Side-chain replacements in a nanobody designed against a HEAT repeat domain-containing protein

The target was a HEAT repeat domain-containing protein, with the sequence: MLSYFTDELPPAIQSVIQSPAGTTFEQIANQAVSALTMLDSPDVQSTAGQSVLVFLQGRGDSRQQEFVDRALQVMDKFPNYPRPRAAVALQALKTLAQKAS

The starting nanobody, numbered sequentially like the target, was: QVQLVESGGGPVEAGGSLRLSCAASGRTDDIKTTAWFRQAPGKEREFLSVLYWNIGLVSIADSVKGRFTMSRDPAKITVYLQMNGLKPEDTAVYYCAAGKSSYIRIDRPDDEFYDWGQGTQVTVSS

Predicted structure:
């Protein structure tokens, strides 16, 4: 199990990446979607989205882990483009949140 | 490619502290992650911590949480591992490693790191 910390993210995202061990993968994804859609800046959405996806690594089943890894790989293709990065992160998290239902 | 040099290791008494450094040189513009690992004699290499450069996020293994802290120099591609409350079981060679991806494989973290330092020895006496 890994612990994560940073002091440069919005409070709602800080809370998500410090979710206790009992919080489910889908609950984390849902909370992240809610928090990200409230942000105004693509730069902030990009860094917050990446932080949540990194936090989700090693959680969930193997298909969910593969999906998270692929989302991060896609984001790596746009290192200086916050709008596409934010879009990829948000779309990935929305997809992961829906699998909970 | 990337050259990584660890420093700051050495002998230390139990309960003591050390600060390790890892300086990167060469083609450093592609580095997305920098990590610390250690390997004790006869044991498998153990992942300790990783820093994601573009987001400033640090992940650290729970086994060393509260004792070890990873940080960076914002002016250069250098990372640190502050080790407090050292125990004899912390005796190992400590390595830094650089990766070109913004993710790691939790089950195989070594696989995402392509450039490795030579290591620095930490020896904790009773």
């Amino acid at each position: 199990m890994l612990s994560y910390f940073t002091d440069e993210l919005p409070p709602a995202i800080q809370s998500v990446i410090q979710s206790p061990a009992g919080t489910t993968f889908e609950q984390i994804a849902n909370q992240a979607v809610s928090a990200l859609t409230m942000l105004d800046s693509p730069d902030v959405q990009s860094t917050a989205g990446q932080s949540v996806l990194v936090f989700l690594q090693g959680r969930g089943d193997s298909r969910q882990q593969e999906f998270v890894d692929r989302a991060l790989q896609v984001m790596d293709k746009f290192p200086n483009y916050p709008r596409p990065r934010a879009a990829v992160a948000l779309q990935a998290l929305k997809t992961l949140a829906q699998k909970a239902s | 490619q990337v050259q990584l040099v660890e420093s700051g290791g050495g002998p230390v008494e139990a309960g003591g502290s050390l600060r390790l450094s890892c300086a990167a040189s060469g083609r450093t513009d592609d580095i997305k992650t920098t990590a610390w690992f250690r390997q004790a004699p006869g044991k498998e290499r153990e992942f300790l911590s990783v820093l994601y450069w573009n987001i400033g996020l640090v992940s650290i293994a729970d086994s060393v949480k509260g004792r070890f802290t990873m940080s960076r120099d914002p002016a250069k591609i250098t990372v640190y591992l502050q080790m407090n409350g050292l125990k004899p079981e912390d005796t190992a060679v400590y390595y830094c490693a650089a990766g070109k991806s913004s993710y790691i494989r939790i089950d195989r973290p070594d696989d995402e790191f392509y450039d490795w330092g030579q290591g620095t020895q930490v020896t904790v006496s009773s």

All structures and effects on binding were computational predictions rather than measurements.

The first design, G56A/V58T in CDR2, was predicted to have essentially no effect on binding. Ala56, like the glycine before it, only grazed the target, and Thr58 kept the backbone hydrogen bond that Val58 had made with target Phe5. Such pairing between strands does not directly involve the side chain, which may explain the tolerance. The starting design remained the incumbent, the best so far.

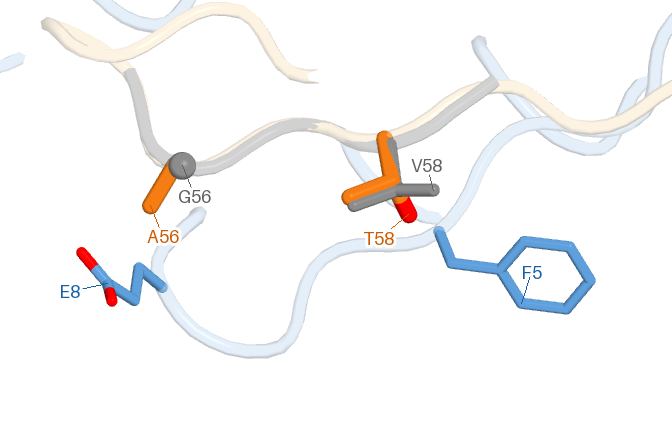
G56A/V58T beside target Phe5 and Glu8, with old side chains in gray, new ones in orange and target residues in blue. The close-ups each come from a single predicted structure, whose polar contacts are dashed; the description keeps to bonds found in a majority of the models.

With Y52N, also in CDR2, the nanobody was expected to bind far less strongly. Tyr52 had rested against Val54 in a target helix, whereas the variant could not be placed reliably on the target. A short polar amide was presumably a poor substitute for the ring, and the tyrosine was kept.

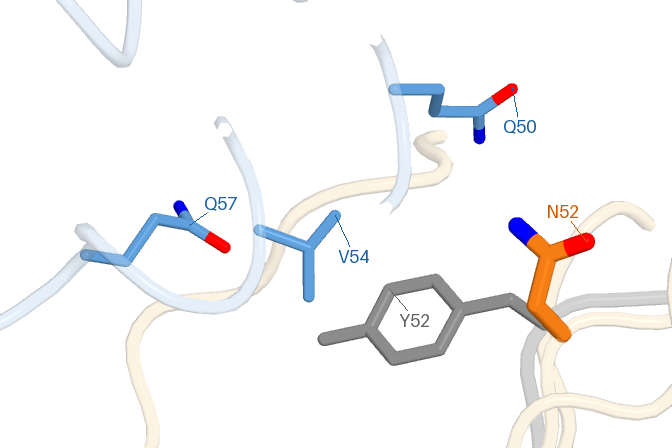
Y52N laid onto the incumbent's pose, near target Gln50, Val54 and Gln57.

For N54E, predicted binding went down. Asn54 in CDR2 had hydrogen-bonded to target Gln50, while the longer glutamate formed a salt bridge with target Arg85 instead. The charge pair apparently did not repay the lost bond, and the design was set aside.

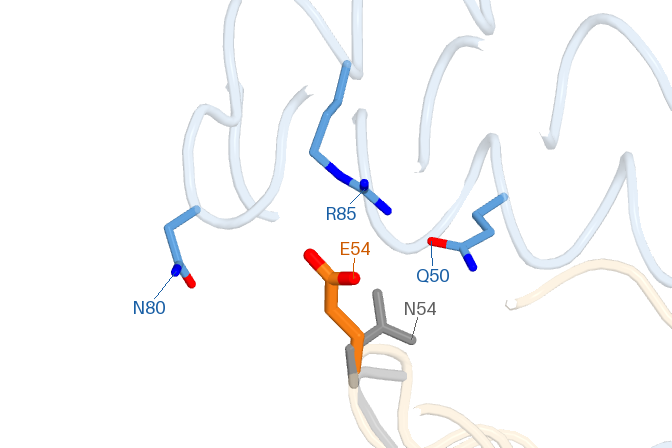
N54E with target Gln50, Asn80 and Arg85.

The nanobody carrying Y103S in CDR3 outbound the incumbent in the model and replaced it. Tyr103 had lain against the target's helical residues Asp69 and Gln73. Serine kept these contacts, reached Leu72 and hydrogen-bonded to Asp69, while the binder's Ser101 gained a bond to target Asp76. This acidic surface seemed to favor a well-placed hydrogen-bond donor over an aromatic ring.

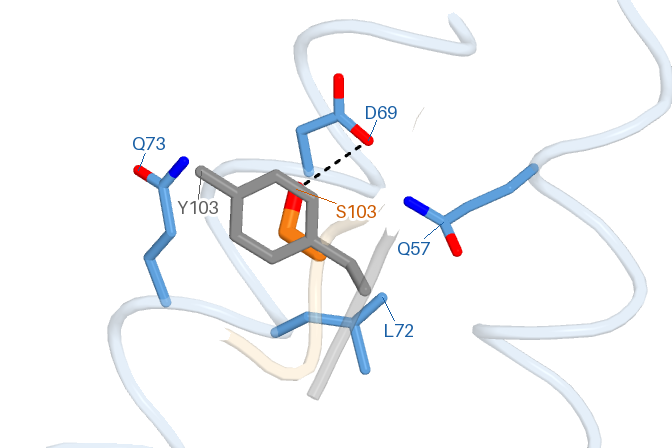
Y103S among target Gln57, Asp69, Leu72 and Gln73.

The I104Y variant was computed to associate far less readily than the incumbent and was discarded. Both isoleucine and tyrosine at this CDR3 position bonded to target Gln57 through the backbone, so the contacts did not explain the loss.

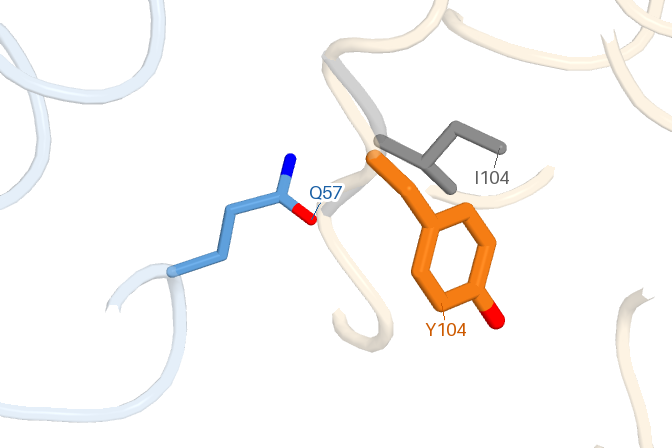
I104Y beside target Gln57.

G56Y greatly weakened predicted binding. Where the binder's glycine had only brushed the target, tyrosine made a backbone hydrogen bond to Thr6 and lay against Glu8, both in a target loop. These added contacts did not account for the decline, although the ring may have suited the polar loop poorly. Gly56 stayed.

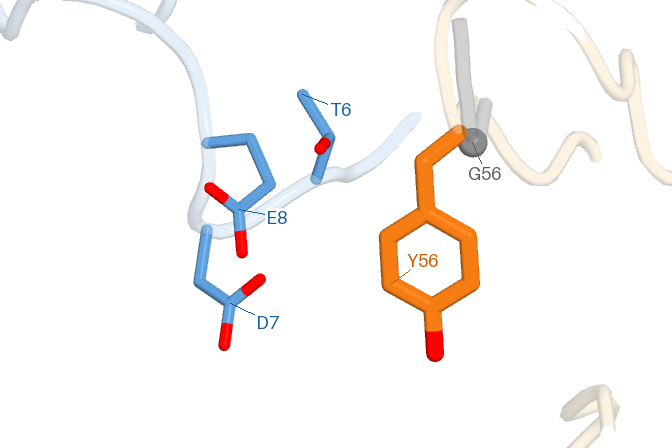
G56Y with target Thr6, Asp7 and Glu8.

Given Y52R, the nanobody was expected to bind much less strongly. The model found no dependable bound arrangement to succeed the one in which Tyr52 met target Val54. Arginine offered length, but its flexible, charged side chain was probably ill suited to that nonpolar contact, and it was not adopted.

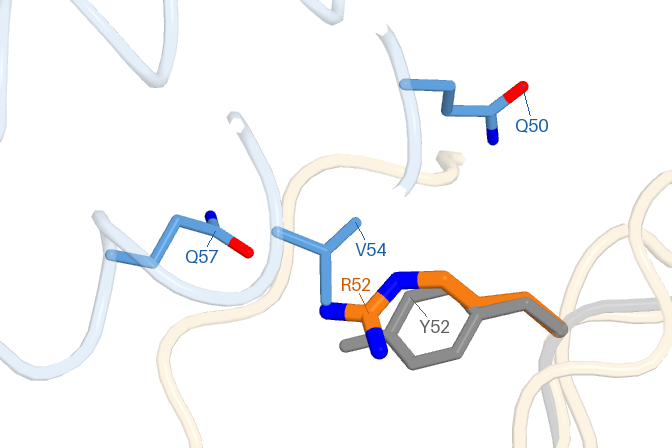
Y52R superimposed on the incumbent's pose, with target Gln50, Val54 and Gln57.

For G56N/S59G, both in CDR2, computed binding rose, and this design became the incumbent. Unlike glycine, Asn56 bonded to target Thr6 through its backbone, and it both lay against and hydrogen-bonded to Glu8. Gly59 gave up the serine's packing on target Tyr4 and only skimmed the strand. An amide is a natural partner for a carboxylate, but the gain could not be assigned to either replacement alone.

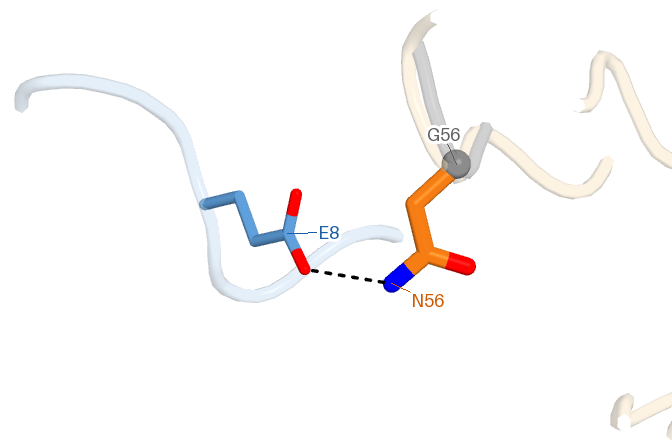
G56N beside target Glu8.

The binder with N56Y underperformed the new incumbent in the prediction. Tyrosine retained the backbone bond to target Thr6 but lost the contacts with Glu8, and CDR3 lost interactions with target Asp69, Gln73 and Asp76. Since Gly59 was present in both designs, the comparison suggested that the side chain at 56 mattered in itself. Asn56 was retained.

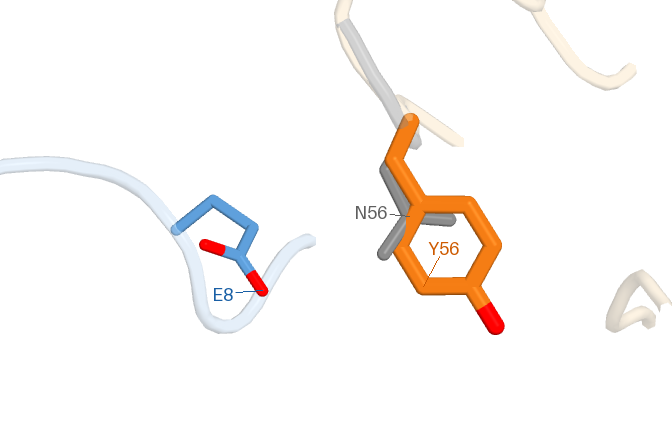
N56Y next to target Glu8.

The I55P variant was predicted to associate far less readily and was dropped. Ile55 in CDR2 had covered Thr47, Gln50 and Ser51 on a target helix, and proline no longer reached Ser51. The binder's Asn54 also switched to bonding with Gln50 through its backbone. Reduced coverage and proline's constraint on the loop may both have contributed.

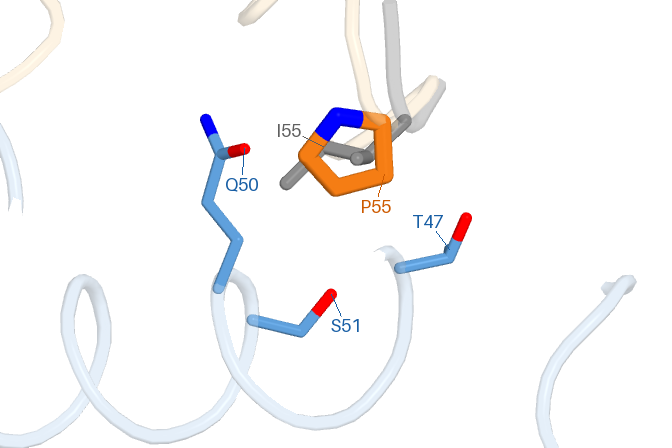
I55P against target Thr47, Gln50 and Ser51.

I55S/N56L weakened modelled binding, leaving the incumbent in place. Ser55 gained a backbone bond to target Gln50 but lost Ser51, while Leu56 gave up the asparagine's bonds to Thr6 and Glu8. The binder's Asn54 also lost its bond to Gln50. Polar and nonpolar character had been exchanged between neighbors, and either replacement could have been responsible.

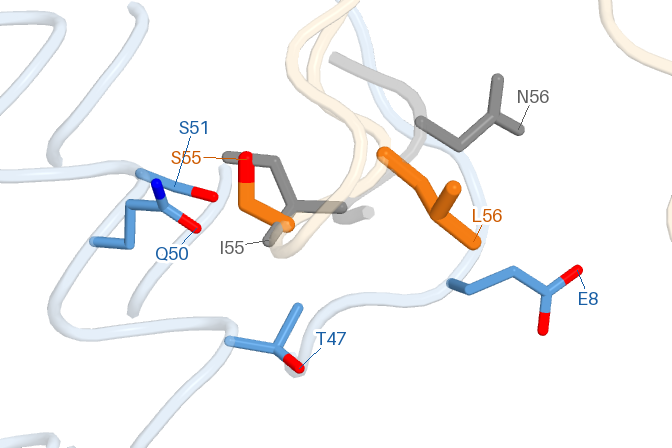
I55S/N56L with target Glu8, Thr47, Gln50 and Ser51.

With N54Y, the nanobody was expected to bind far less strongly, and the replacement was rejected. Tyrosine abandoned target Gln50 to lie against Pro79 and Arg85, bonding to the Pro79 backbone. As with glutamate, a larger side chain found other partners, apparently at the expense of a more useful short bond to Gln50.

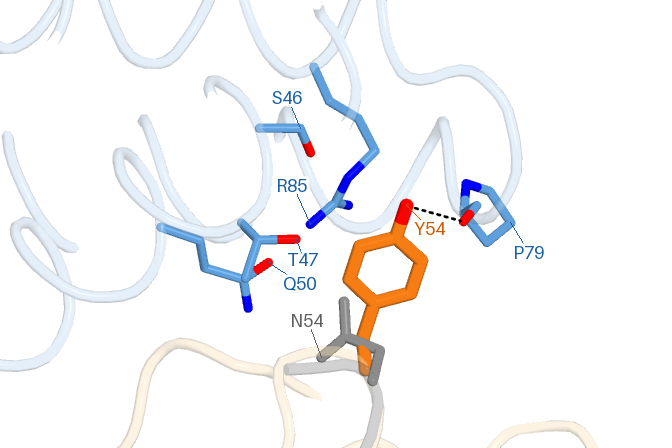
N54Y among target Ser46, Thr47, Gln50, Pro79 and Arg85.

For S103R, predicted binding went up, and arginine was carried forward. Serine's hydrogen bond to target Asp69 became a salt bridge, although its contacts with Leu72 and Gln73 disappeared, as did the bond from the binder's Ser101 to Asp76. The progression from tyrosine through serine to arginine suggested that complementing Asp69 mattered more than covering the helix broadly.

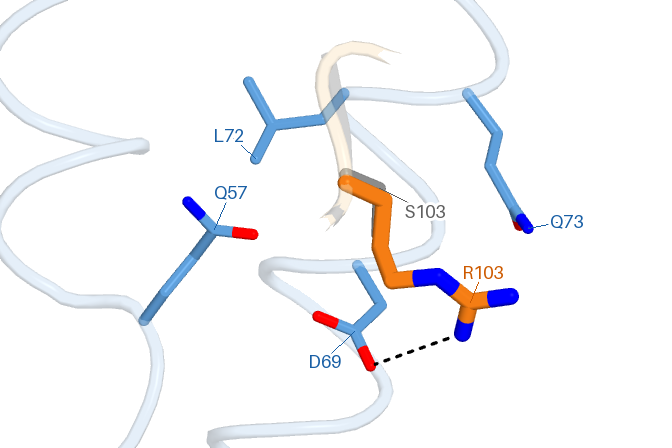
S103R with target Gln57, Asp69, Leu72 and Gln73.

The binder with Y52D/S102G fell far below the incumbent in computed binding and yielded no trustworthy complex. In the incumbent, Tyr52 met target Val54 and also hydrogen-bonded to Gln57, while Ser102 in CDR3 bonded to Gln50 and Asp76 and touched Leu72. Both side chains were removed together, so their contributions could not be separated, and both were kept.

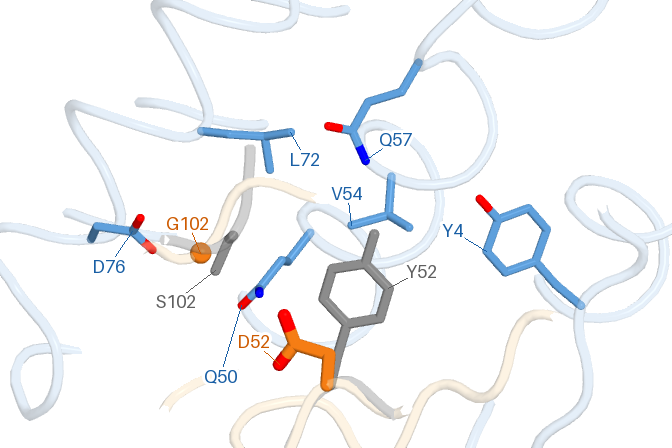
Y52D/S102G laid onto the incumbent's pose, with target Tyr4, Gln50, Val54, Gln57, Leu72 and Asp76.

The N56T variant was modelled as associating less readily and was not retained. Threonine preserved the backbone bond to target Thr6 and still lay against Glu8, but no longer hydrogen-bonded to it. Polarity alone therefore seemed insufficient, and the reach of the asparagine amide probably mattered.

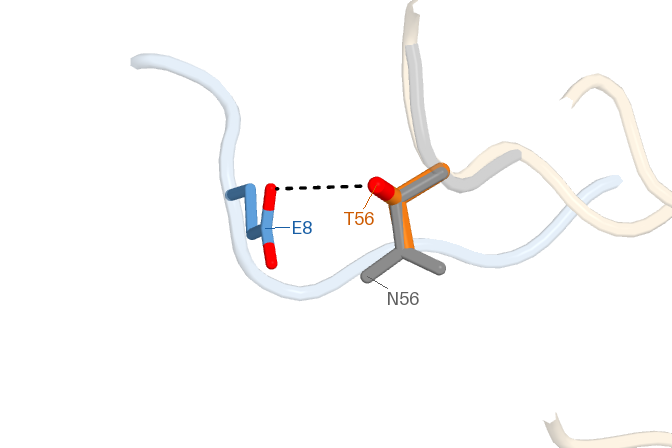
N56T beside target Glu8.

I55A weakened predicted binding, so Ile55 stayed. Alanine touched only target Gln50, losing Thr47 and Ser51, and the binder's Asn54 left Gln50 for Pro79 and Arg85. The isoleucine thus appeared both to cover the helix and to hold its neighbor in position.

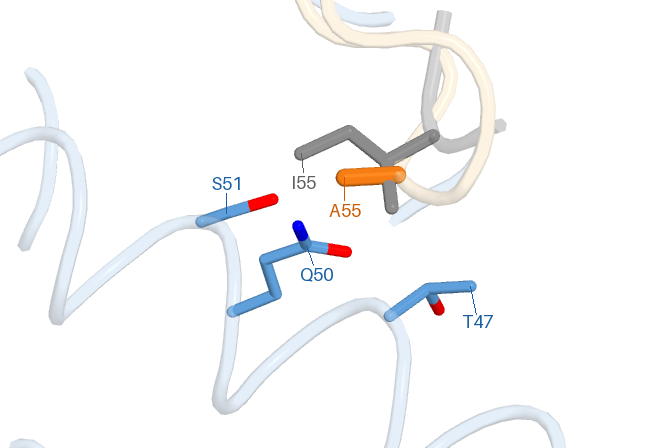
I55A facing target Thr47, Gln50 and Ser51.

With Y52M, the nanobody was expected to bind much less strongly, and the incumbent stood. Methionine kept the contact with target Val54 and added Gln50, but the tyrosine's hydrogen bond to Gln57 was lost, along with the packing of the binder's Ile106 on that residue. A nonpolar side chain apparently sufficed for a bound pose but could not replace the rigid ring and its hydroxyl.

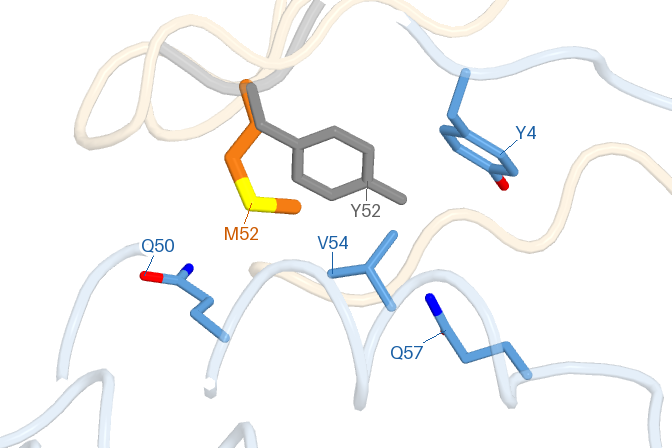
Y52M with target Tyr4, Gln50, Val54 and Gln57.

For Y52L/R103H, computed binding fell sharply, and neither replacement was kept. Leu52 touched target Val54 without the tyrosine's bond to Gln57, and His103, probably uncharged, touched Asp69 without the arginine's salt bridge. Every single replacement of Tyr52 had been very costly, so leucine might have explained the loss, but the effect of histidine was not isolated.

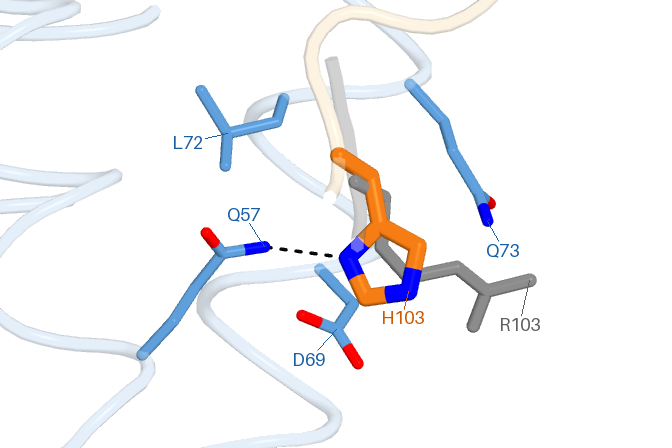
R103H among target Gln57, Asp69, Leu72 and Gln73.

The best design overall carried G56N/S59G/Y103R and was predicted to bind far better than the starting nanobody, with a confidently modelled interface. Its sequence was: QVQLVESGGGPVEAGGSLRLSCAASGRTDDIKTTAWFRQAPGKEREFLSVLYWNINLVGIADSVKGRFTMSRDPAKITVYLQMNGLKPEDTAVYYCAAGKSSRIRIDRPDDEFYDWGQGTQVTVSS

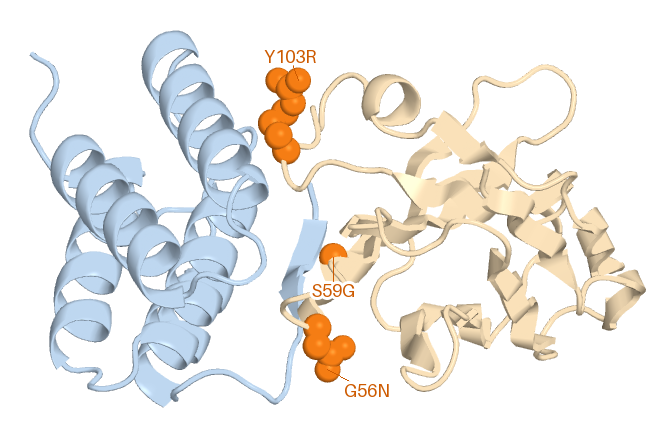
The final complex, with the target in pale blue, the binder in pale orange and the side chains that differ from the start as orange spheres.

Taken together, the predictions favored a binder that engaged both the target's N-terminal strand and its helices. The binder's Val58, Ile60 and Asp62 paired through their backbones with target Phe5, Ser3 and Met1, while Leu57 spanned Tyr4 and Thr6 on one side and Ser51 and Val54 on the other. Of these binder positions only 58 was varied, so their importance was inferred from the structure.

Among the binder positions tested, the predictions favored tyrosine at 52 for target Val54 and Gln57, a short amide at 54 for Gln50, and a bulky aliphatic side chain at 55 across Thr47, Gln50 and Ser51. The target's acidic residues were best served by donors or positive charge, with Asn56 (alongside Gly59) at Glu8 and Arg103 at Asp69. Ser102 bonded to Asp76, although it was never tested alone. The predictions disfavored every replacement tried for Tyr52, larger residues at 54, alanine or proline at 55, and tyrosine at 56, 103 or 104. New contacts did not in themselves raise predicted binding, particularly when they displaced the bond from Asn54 to target Gln50.